# Fitting a helical minibinder to a RES domain-containing protein

A surface that mixes greasy side chains with both acids and bases poses a chemical problem: a binder must cover the nonpolar parts while accommodating the charges beside them. This site, on a RES domain-containing protein from Thalassospira, is such a surface. Every structure and outcome described here was computed, not measured.

Target sequence: MVAFFICDTRIIKARRNMGAQPSTIAYKKNALRADHGEPLVLFHGSKEKFSSFSHRPGGDQGFHFGSEAQARMRAGSSGWLYSVVLNVSRIKNAKDTGSWGKDTFRRARAAGYDCIRYLNRYEGVTTERINELSANGTLSKLDSLSDKDFLRVVPEADYSYAVFDPGLIHVLSVESLSPEASVASTMLP

Starting minibinder, 67 residues: MINYDDFSYIFVILLRLRRRIRRLRRRRRPGNRRRIRRYRRRPRRLLRILFENGIHSPFGFEILRSI

Backbone model:
Amino acid sequence: MVAFFICDTRIIKARRNMGAQPSTIAYKKNALRADHGEPLVLFHGSKEKFSSFSHRPGGDQGFHFGSEAQARMRAGSSGWLYSVVLNVSRIKNAKDTGSWGKDTFRRARAAGYDCIRYLNRYEGVTTERINELSANGTLSKLDSLSDKDFLRVVPEADYSYAVFDPGLIHVLSVESLSPEASVASTMLP
Amino acid sequence: MINYDDFSYIFVILLRLRRRIRRLRRRRRPGNRRRIRRYRRRPRRLLRILFENGIHSPFGFEILRSI
Repeated sequence: MVAFFICDTRIIKARRNMGAQPSTIAYKKNALRADHGEPLVLFHGSKEKFSSFSHRPGGDQGFHFGSEAQARMRAGSSGWLYSVVLNVSRIKNAKDTGSWGKDTFRRARAAGYDCIRYLNRYEGVTTERINELSANGTLSKLDSLSDKDFLRVVPEADYSYAVFDPGLIHVLSVESLSPEASVASTMLP
Repeated sequence: MINYDDFSYIFVILLRLRRRIRRLRRRRRPGNRRRIRRYRRRPRRLLRILFENGIHSPFGFEILRSI
């Protein structure tokens, strides 16, 4: 189920006793890598700040990360941007079918995967681009395209990664996106 | 003034719901008609939120018609 508000607001419900960023995280050695060998930096956007990623009841059991554009869209103009690296080793490539059923993640975990990678078809795509695709008649056809053909039409679309174990997530930074968060302290009567 | 960046994600949710509904229609499995009816309530509520916040989008009608 795609639930823009449920995923963001429910991430911080349950806490484990361990901290989110232990000093012994081996992210440098075992981190998922980008094309040139550096750790792949991924982003998570939220309308609310939280101290750690934690499982919530009733969710899809995954923590989703992607491009900065995807994360900024989720966070909105006044939310929070998390940058992370993922210490994952067994990635399943899957198709984005519009929502993530809990059976999809459960089966992937049971098969020994620690991450799902998928082309995120719509997050990170601007309203202006959606209007263009509607006006030229393409928007109605997007669902039928393969991932390769989708990327040809929407080259700004990017991959996302769903992780099942919060212990595999290493948070690099948490940033407020609100310019008013810093300005609010300077407002004068 | 309305900050359209805060509402851009609703359009993404609408597109994802459309994709899910279209998949259910193609599958033609028992119970899918009930699932589709449940999923169609969400787009209408989301479009109402946009309208109540002064956001008018012609592709919202395209999405609603296609679901």

The binder's arginine-rich first helix initially lay across target M73, Y122 and I130, reaching the acids D96 and D143 and the basic R121. Its third helix touched target I130, N131 and S134. A script chose substitutions in the binder, and each design was built on and compared with the running best.

## 1. Y9Q and R16T

Predicted affinity was lower with Y9Q and R16T, so the starting design stayed. Binder Y9 had packed against target M73, R74 and E123, while R16 formed a salt bridge with target D96. Losing the ring or the charge may have mattered, but the variant could not be placed reliably.

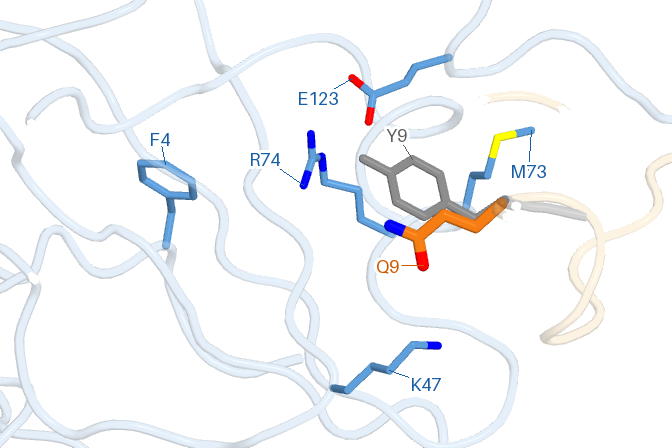
Y9Q near target M73, R74 and E123, with the old side chain gray, the new one orange and target residues blue. Dashes in these pictures mark polar contacts in a single prediction; some don't hold up in repeat predictions, and the text doesn't count them.

## 2. S8A and R19M

S8A with R19M improved predicted binding and became the running best. In the first helix, A8 packed against target M73, which serine had only grazed. Methionine at 19 gave up arginine's salt bridge to target D143, but added packing on Y122 and removed a positive charge beside target R121. Either substitution could have helped.

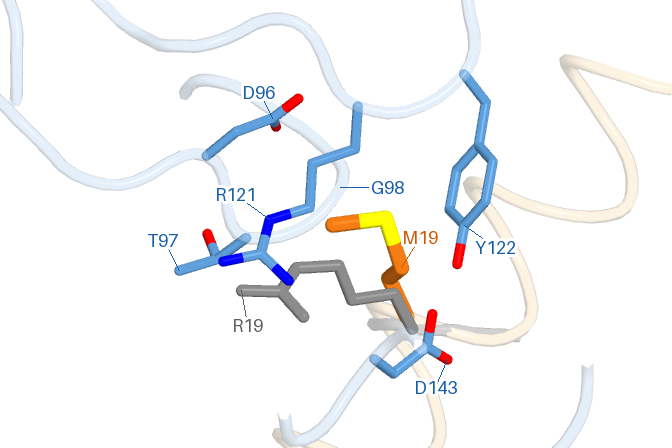
R19M among target D96, T97, G98, R121, Y122 and D143.

## 3. R16K and S57T

Predicted affinity increased with R16K and S57T, and both were kept. Lysine preserved the salt bridge to target D96 and traded a hydrogen bond with the G98 backbone for bonds to N120 and the R121 backbone. Loop position 57 lost its hydrogen bond to target N131, making lysine the likelier, though unproven, contributor.

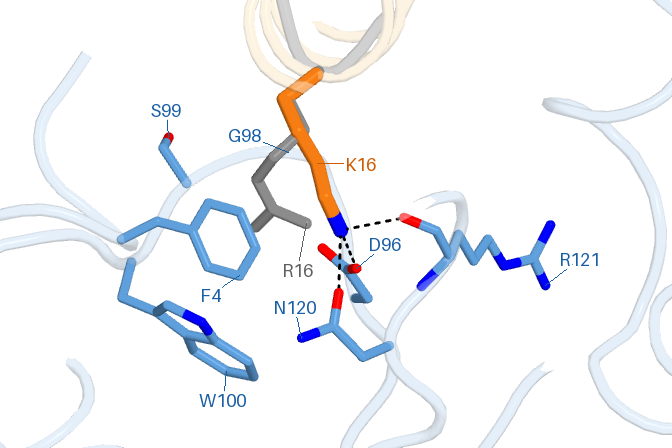
R16K beside target D96, G98, N120 and R121.

## 4. I2D, D5S, F11T and R42E

Together, I2D, D5S, F11T and R42E raised predicted affinity and were carried forward. Phenylalanine at 11 had rested on target T127. Threonine, offering a hydroxyl and a methyl, hydrogen-bonded to T127 and also packed against I130. Binder S5 only brushed the target, and D2 and E42 made no lasting contact.

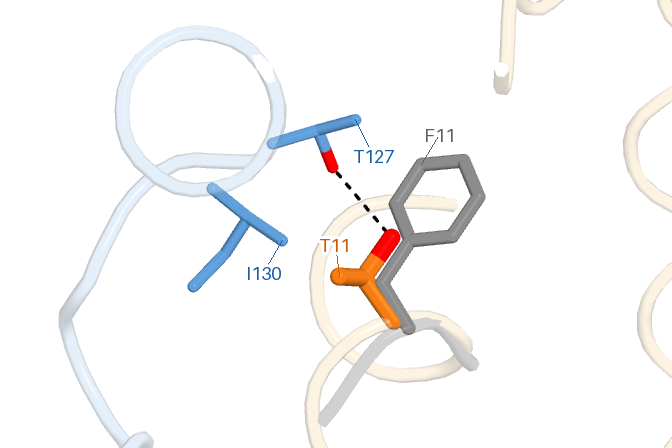
F11T next to target T127 and I130.

## 5. T11F, K16R and M19R

Restoring three original residues through T11F, K16R and M19R sharply reduced predicted binding, and the design was dropped. F11 lost threonine's hydrogen bond and its contact with target I130. R19 regained the salt bridge to target D143, but left Y122 and again crowded R121 with like charge. R16 matched lysine's contacts, which points toward the other two positions.

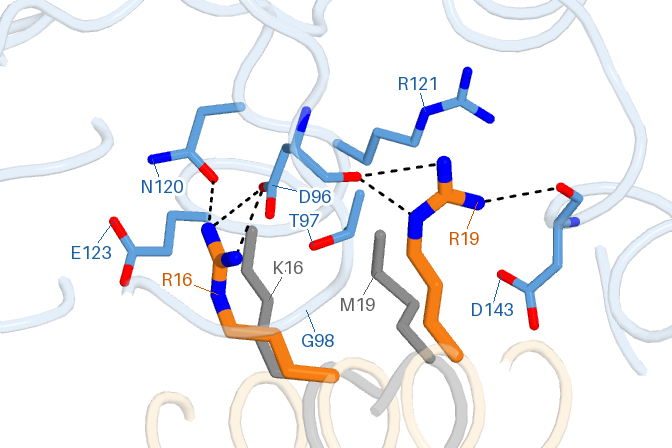
M19R and K16R near target D96, N120, R121 and D143.

## 6. I13Q, L14I and I63M

With I13Q, L14I and I63M, predicted affinity was higher, giving a new running best. Q13 and M63 merely skimmed target E123 and L139, and I14 had no stable contact. Elsewhere, binder D6 exchanged hydrogen bonds to target S77 for a salt bridge with K47, and T57 engaged target N131. The benefit may have been indirect.

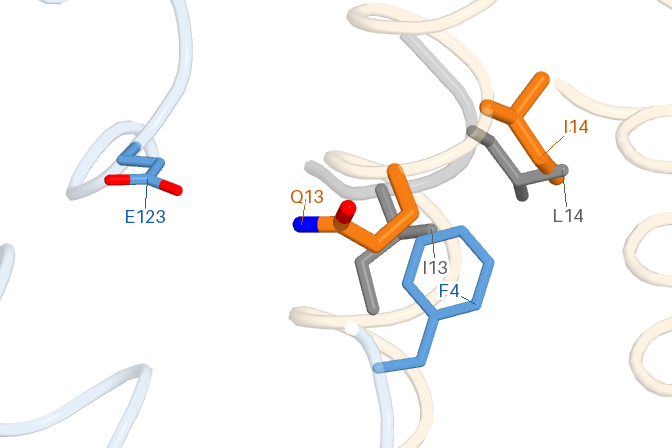
I13Q and L14I, with target F4 and E123.

## 7. V12F, L15M, M19Q and F59M

Predicted affinity fell steeply with V12F, L15M, M19Q and F59M, so none was kept. F12 and M15 retained their predecessors' partners. The polar Q19 hydrogen-bonded to the target's D96 backbone but stopped packing on R121, while M59 in the third helix lost target L139 and N131. Poorer nonpolar coverage is a plausible cause.

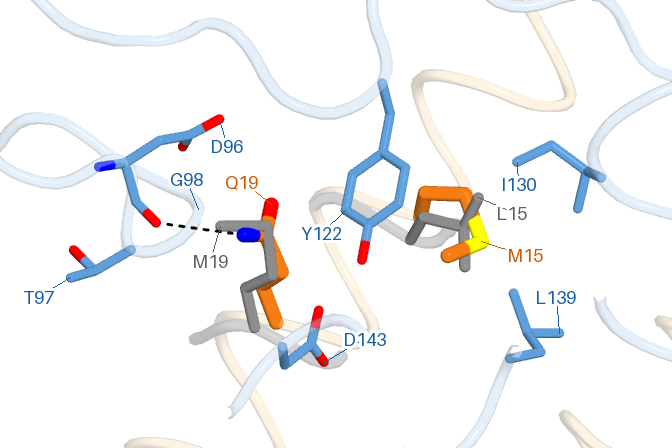
M19Q and L15M near target D96, G98, Y122, I130 and L139.

## 8. Y4F, K16R and M19R

Y4F, K16R and M19R gave much lower predicted affinity and were discarded. Position 4 had no consistent contact either way. R16 kept only its salt bridge to target D96, and R19 again sat near target R121 without packing on Y122. Its bridge to target D143 apparently could not compensate for the combined losses.

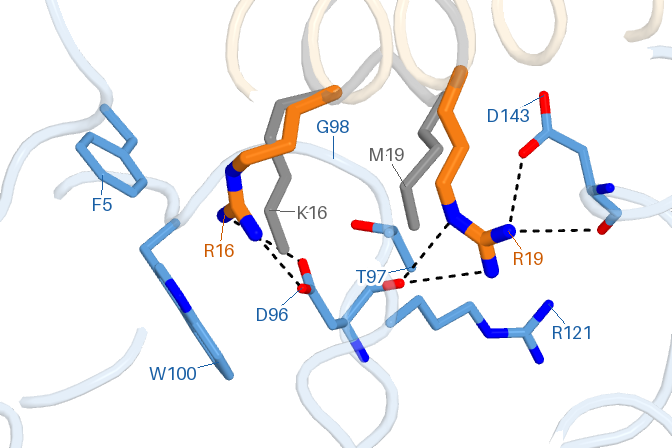
M19R and K16R with target D96, G98, R121 and D143.

## 9. Q13V, K16R, E42R and T57S

Predicted binding was reduced by Q13V, K16R, E42R and T57S, leaving the running best in place. S57 still hydrogen-bonded to target N131 but, lacking threonine's methyl, no longer packed against it. R16 kept lysine's contacts, while V13 and R42 stood clear of the target. These small differences do not settle the cause.

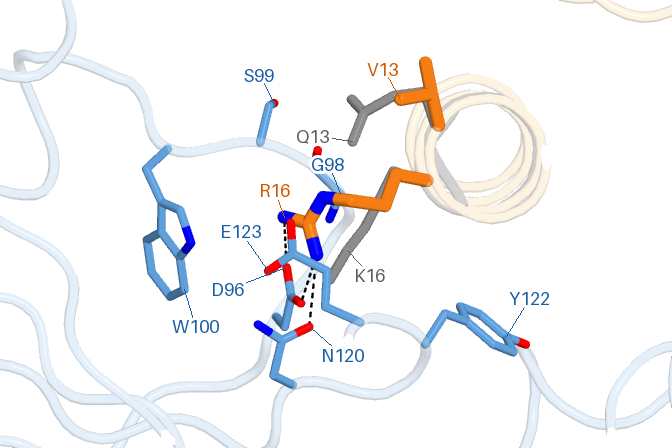
K16R and Q13V near target D96, G98, N120 and E123.

## 10. L17F, M19E, L46H and E62M

A large decrease in predicted affinity followed L17F, M19E, L46H and E62M, and the design was set aside. No dependable pose emerged. Glutamate at 19 would bring negative charge near target D96 and D143, and methionine at 62 could not reproduce glutamate's hydrogen bonds to target S134 and S140. Both explanations are conjecture.

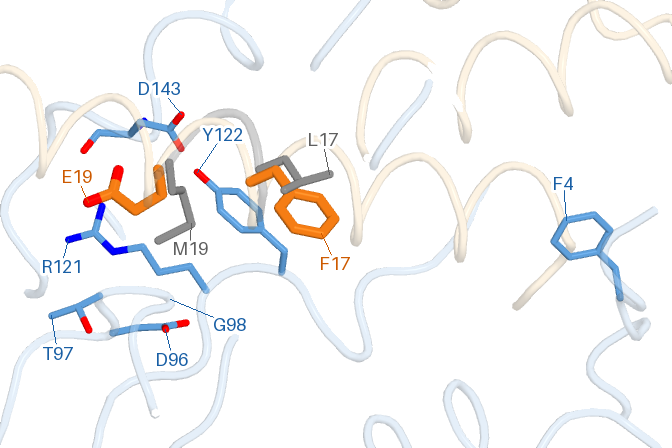
M19E and L17F, with target D96, R121, Y122 and D143.

## 11. Y9P, L15E, R23F and L46A

Y9P, L15E, R23F and L46A greatly reduced predicted binding and were not retained. The pose was too uncertain to read contacts. Proline tends to disrupt helices, however, and glutamate would put a charge where leucine had nestled against target Y122, I130 and L139.

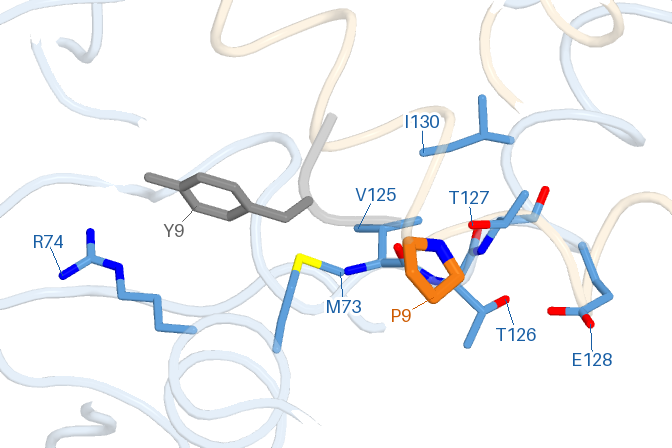
Y9P laid onto the earlier design's pose, near target M73 and R74.

## 12. Q13M, R22T and F59S

Predicted affinity decreased with Q13M, R22T and F59S, so the running best stood. New contacts appeared: M13 packed on target F4 and F5, T22 hydrogen-bonded to target D143, and S59 bonded to target N131. Yet position 59 lost target L139, and binder T11 lost target I130, suggesting that nonpolar packing there was worth more.

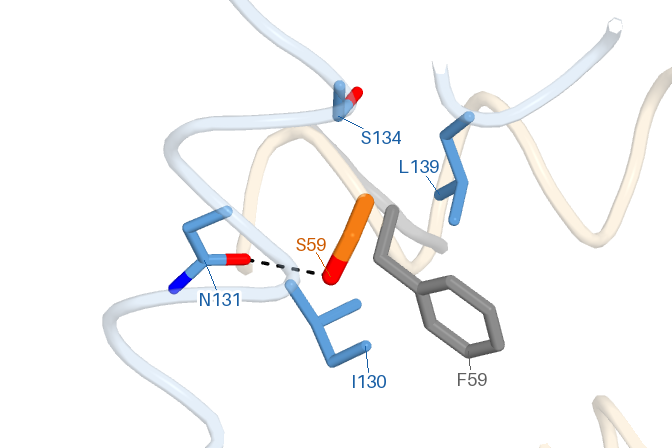
F59S beside target I130, N131, S134 and L139.

## 13. N3P, P43A and G60V

N3P, P43A and G60V increased predicted affinity and entered the running best. P3 only grazed target T126, and the other two made no regular contact. Binder R20 shifted its hydrogen bond from target S99 to the G98 backbone, and R23 gained one to target T97. Replacing a helical proline and glycine may have steadied the fold.

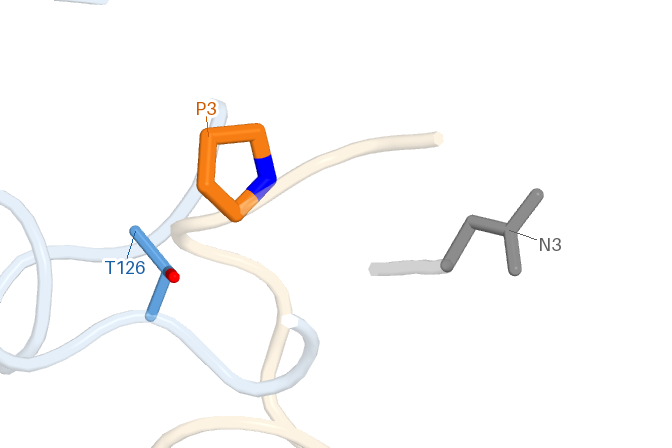
N3P near target T126, with the old binder laid onto the new pose.

## 14. Y4T, M19K and P58R

Predicted affinity was far lower with Y4T, M19K and P58R, which were rejected. The binder shifted. K19 formed a salt bridge with target D96, but brought like charge near R121 and lost packing on R121 and Y122. T4 abandoned tyrosine's contacts with target A69, R72 and M73, and R58 lost proline's with target N131 and A135.

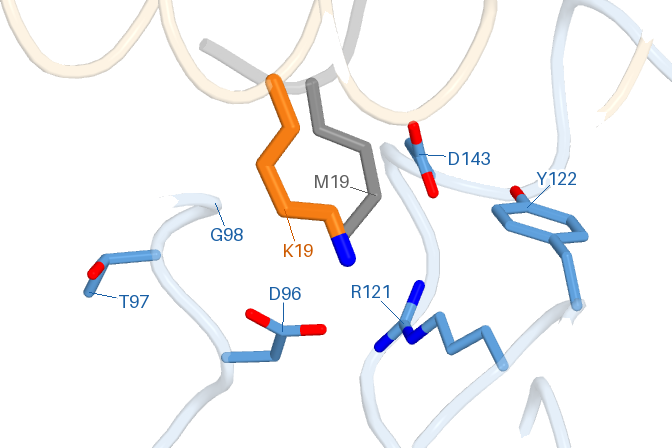
M19K among target D96, T97, G98, R121 and Y122.

## 15. M1F, Y4N, L17M and E42T

M1F, Y4N, L17M and E42T left predicted binding essentially unchanged and were not adopted. N4 lost the packing on target A69, R72 and M73, F1 lightly touched target S77, and the others stayed out of contact. Tyrosine at 4 thus appeared dispensable.

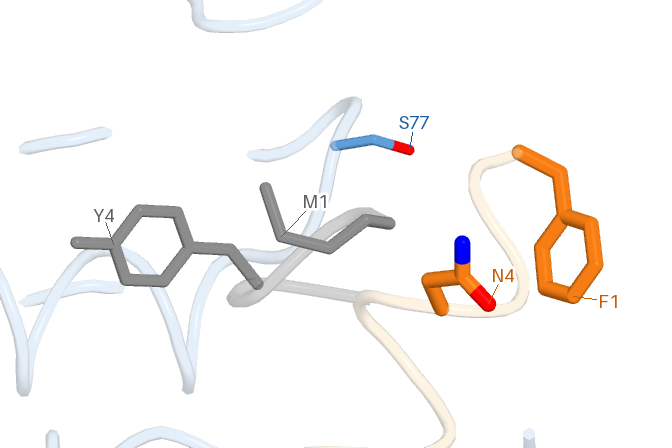
Y4N and M1F, with target S77 and the old binder laid onto the new pose.

## What this target wants

Design 13 was the overall best, with a confidently modelled interface and much higher predicted affinity than the start.

Final sequence: MDPYSDFAYITVQILKLRMRIRRLRRRRRPGNRRRIRRYRREARRLLRILFENGIHTPFVFEMLRSI

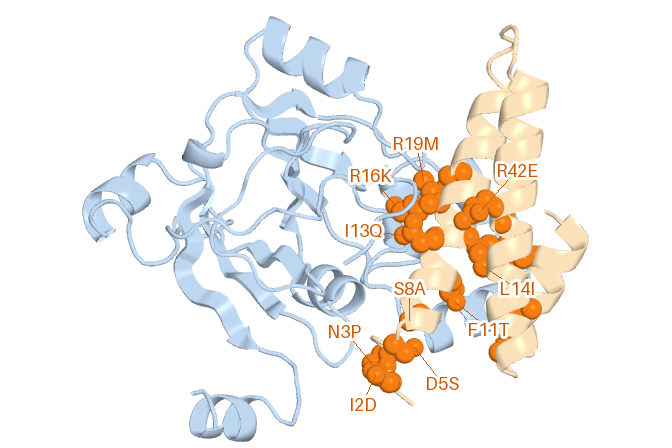
The final complex, with the target pale blue, the binder pale orange and side chains that differ from the start as orange spheres.

No substitution was tested alone, so these preferences are inferences. The predictions favor a nonpolar core: binder Y9 and V12 against target M73, L15 against target Y122, I130 and L139, and F59 against the latter two. At 19 they favor methionine, the only residue tried that was seen packing on both target R121 and Y122. A small threonine suits 11, beside target I130.

Around that core, the favored binder residues are complementary charges and hydrogen-bonding groups: D6 for target K47, K16 for D96, R18 for D143, T57 for N131 and E62 for S134.

The predictions argue against charged or polar residues at 19, even those that gain a salt bridge, and against giving up the ring at 59. More tentatively, they disfavor proline at 9 and charge at 15.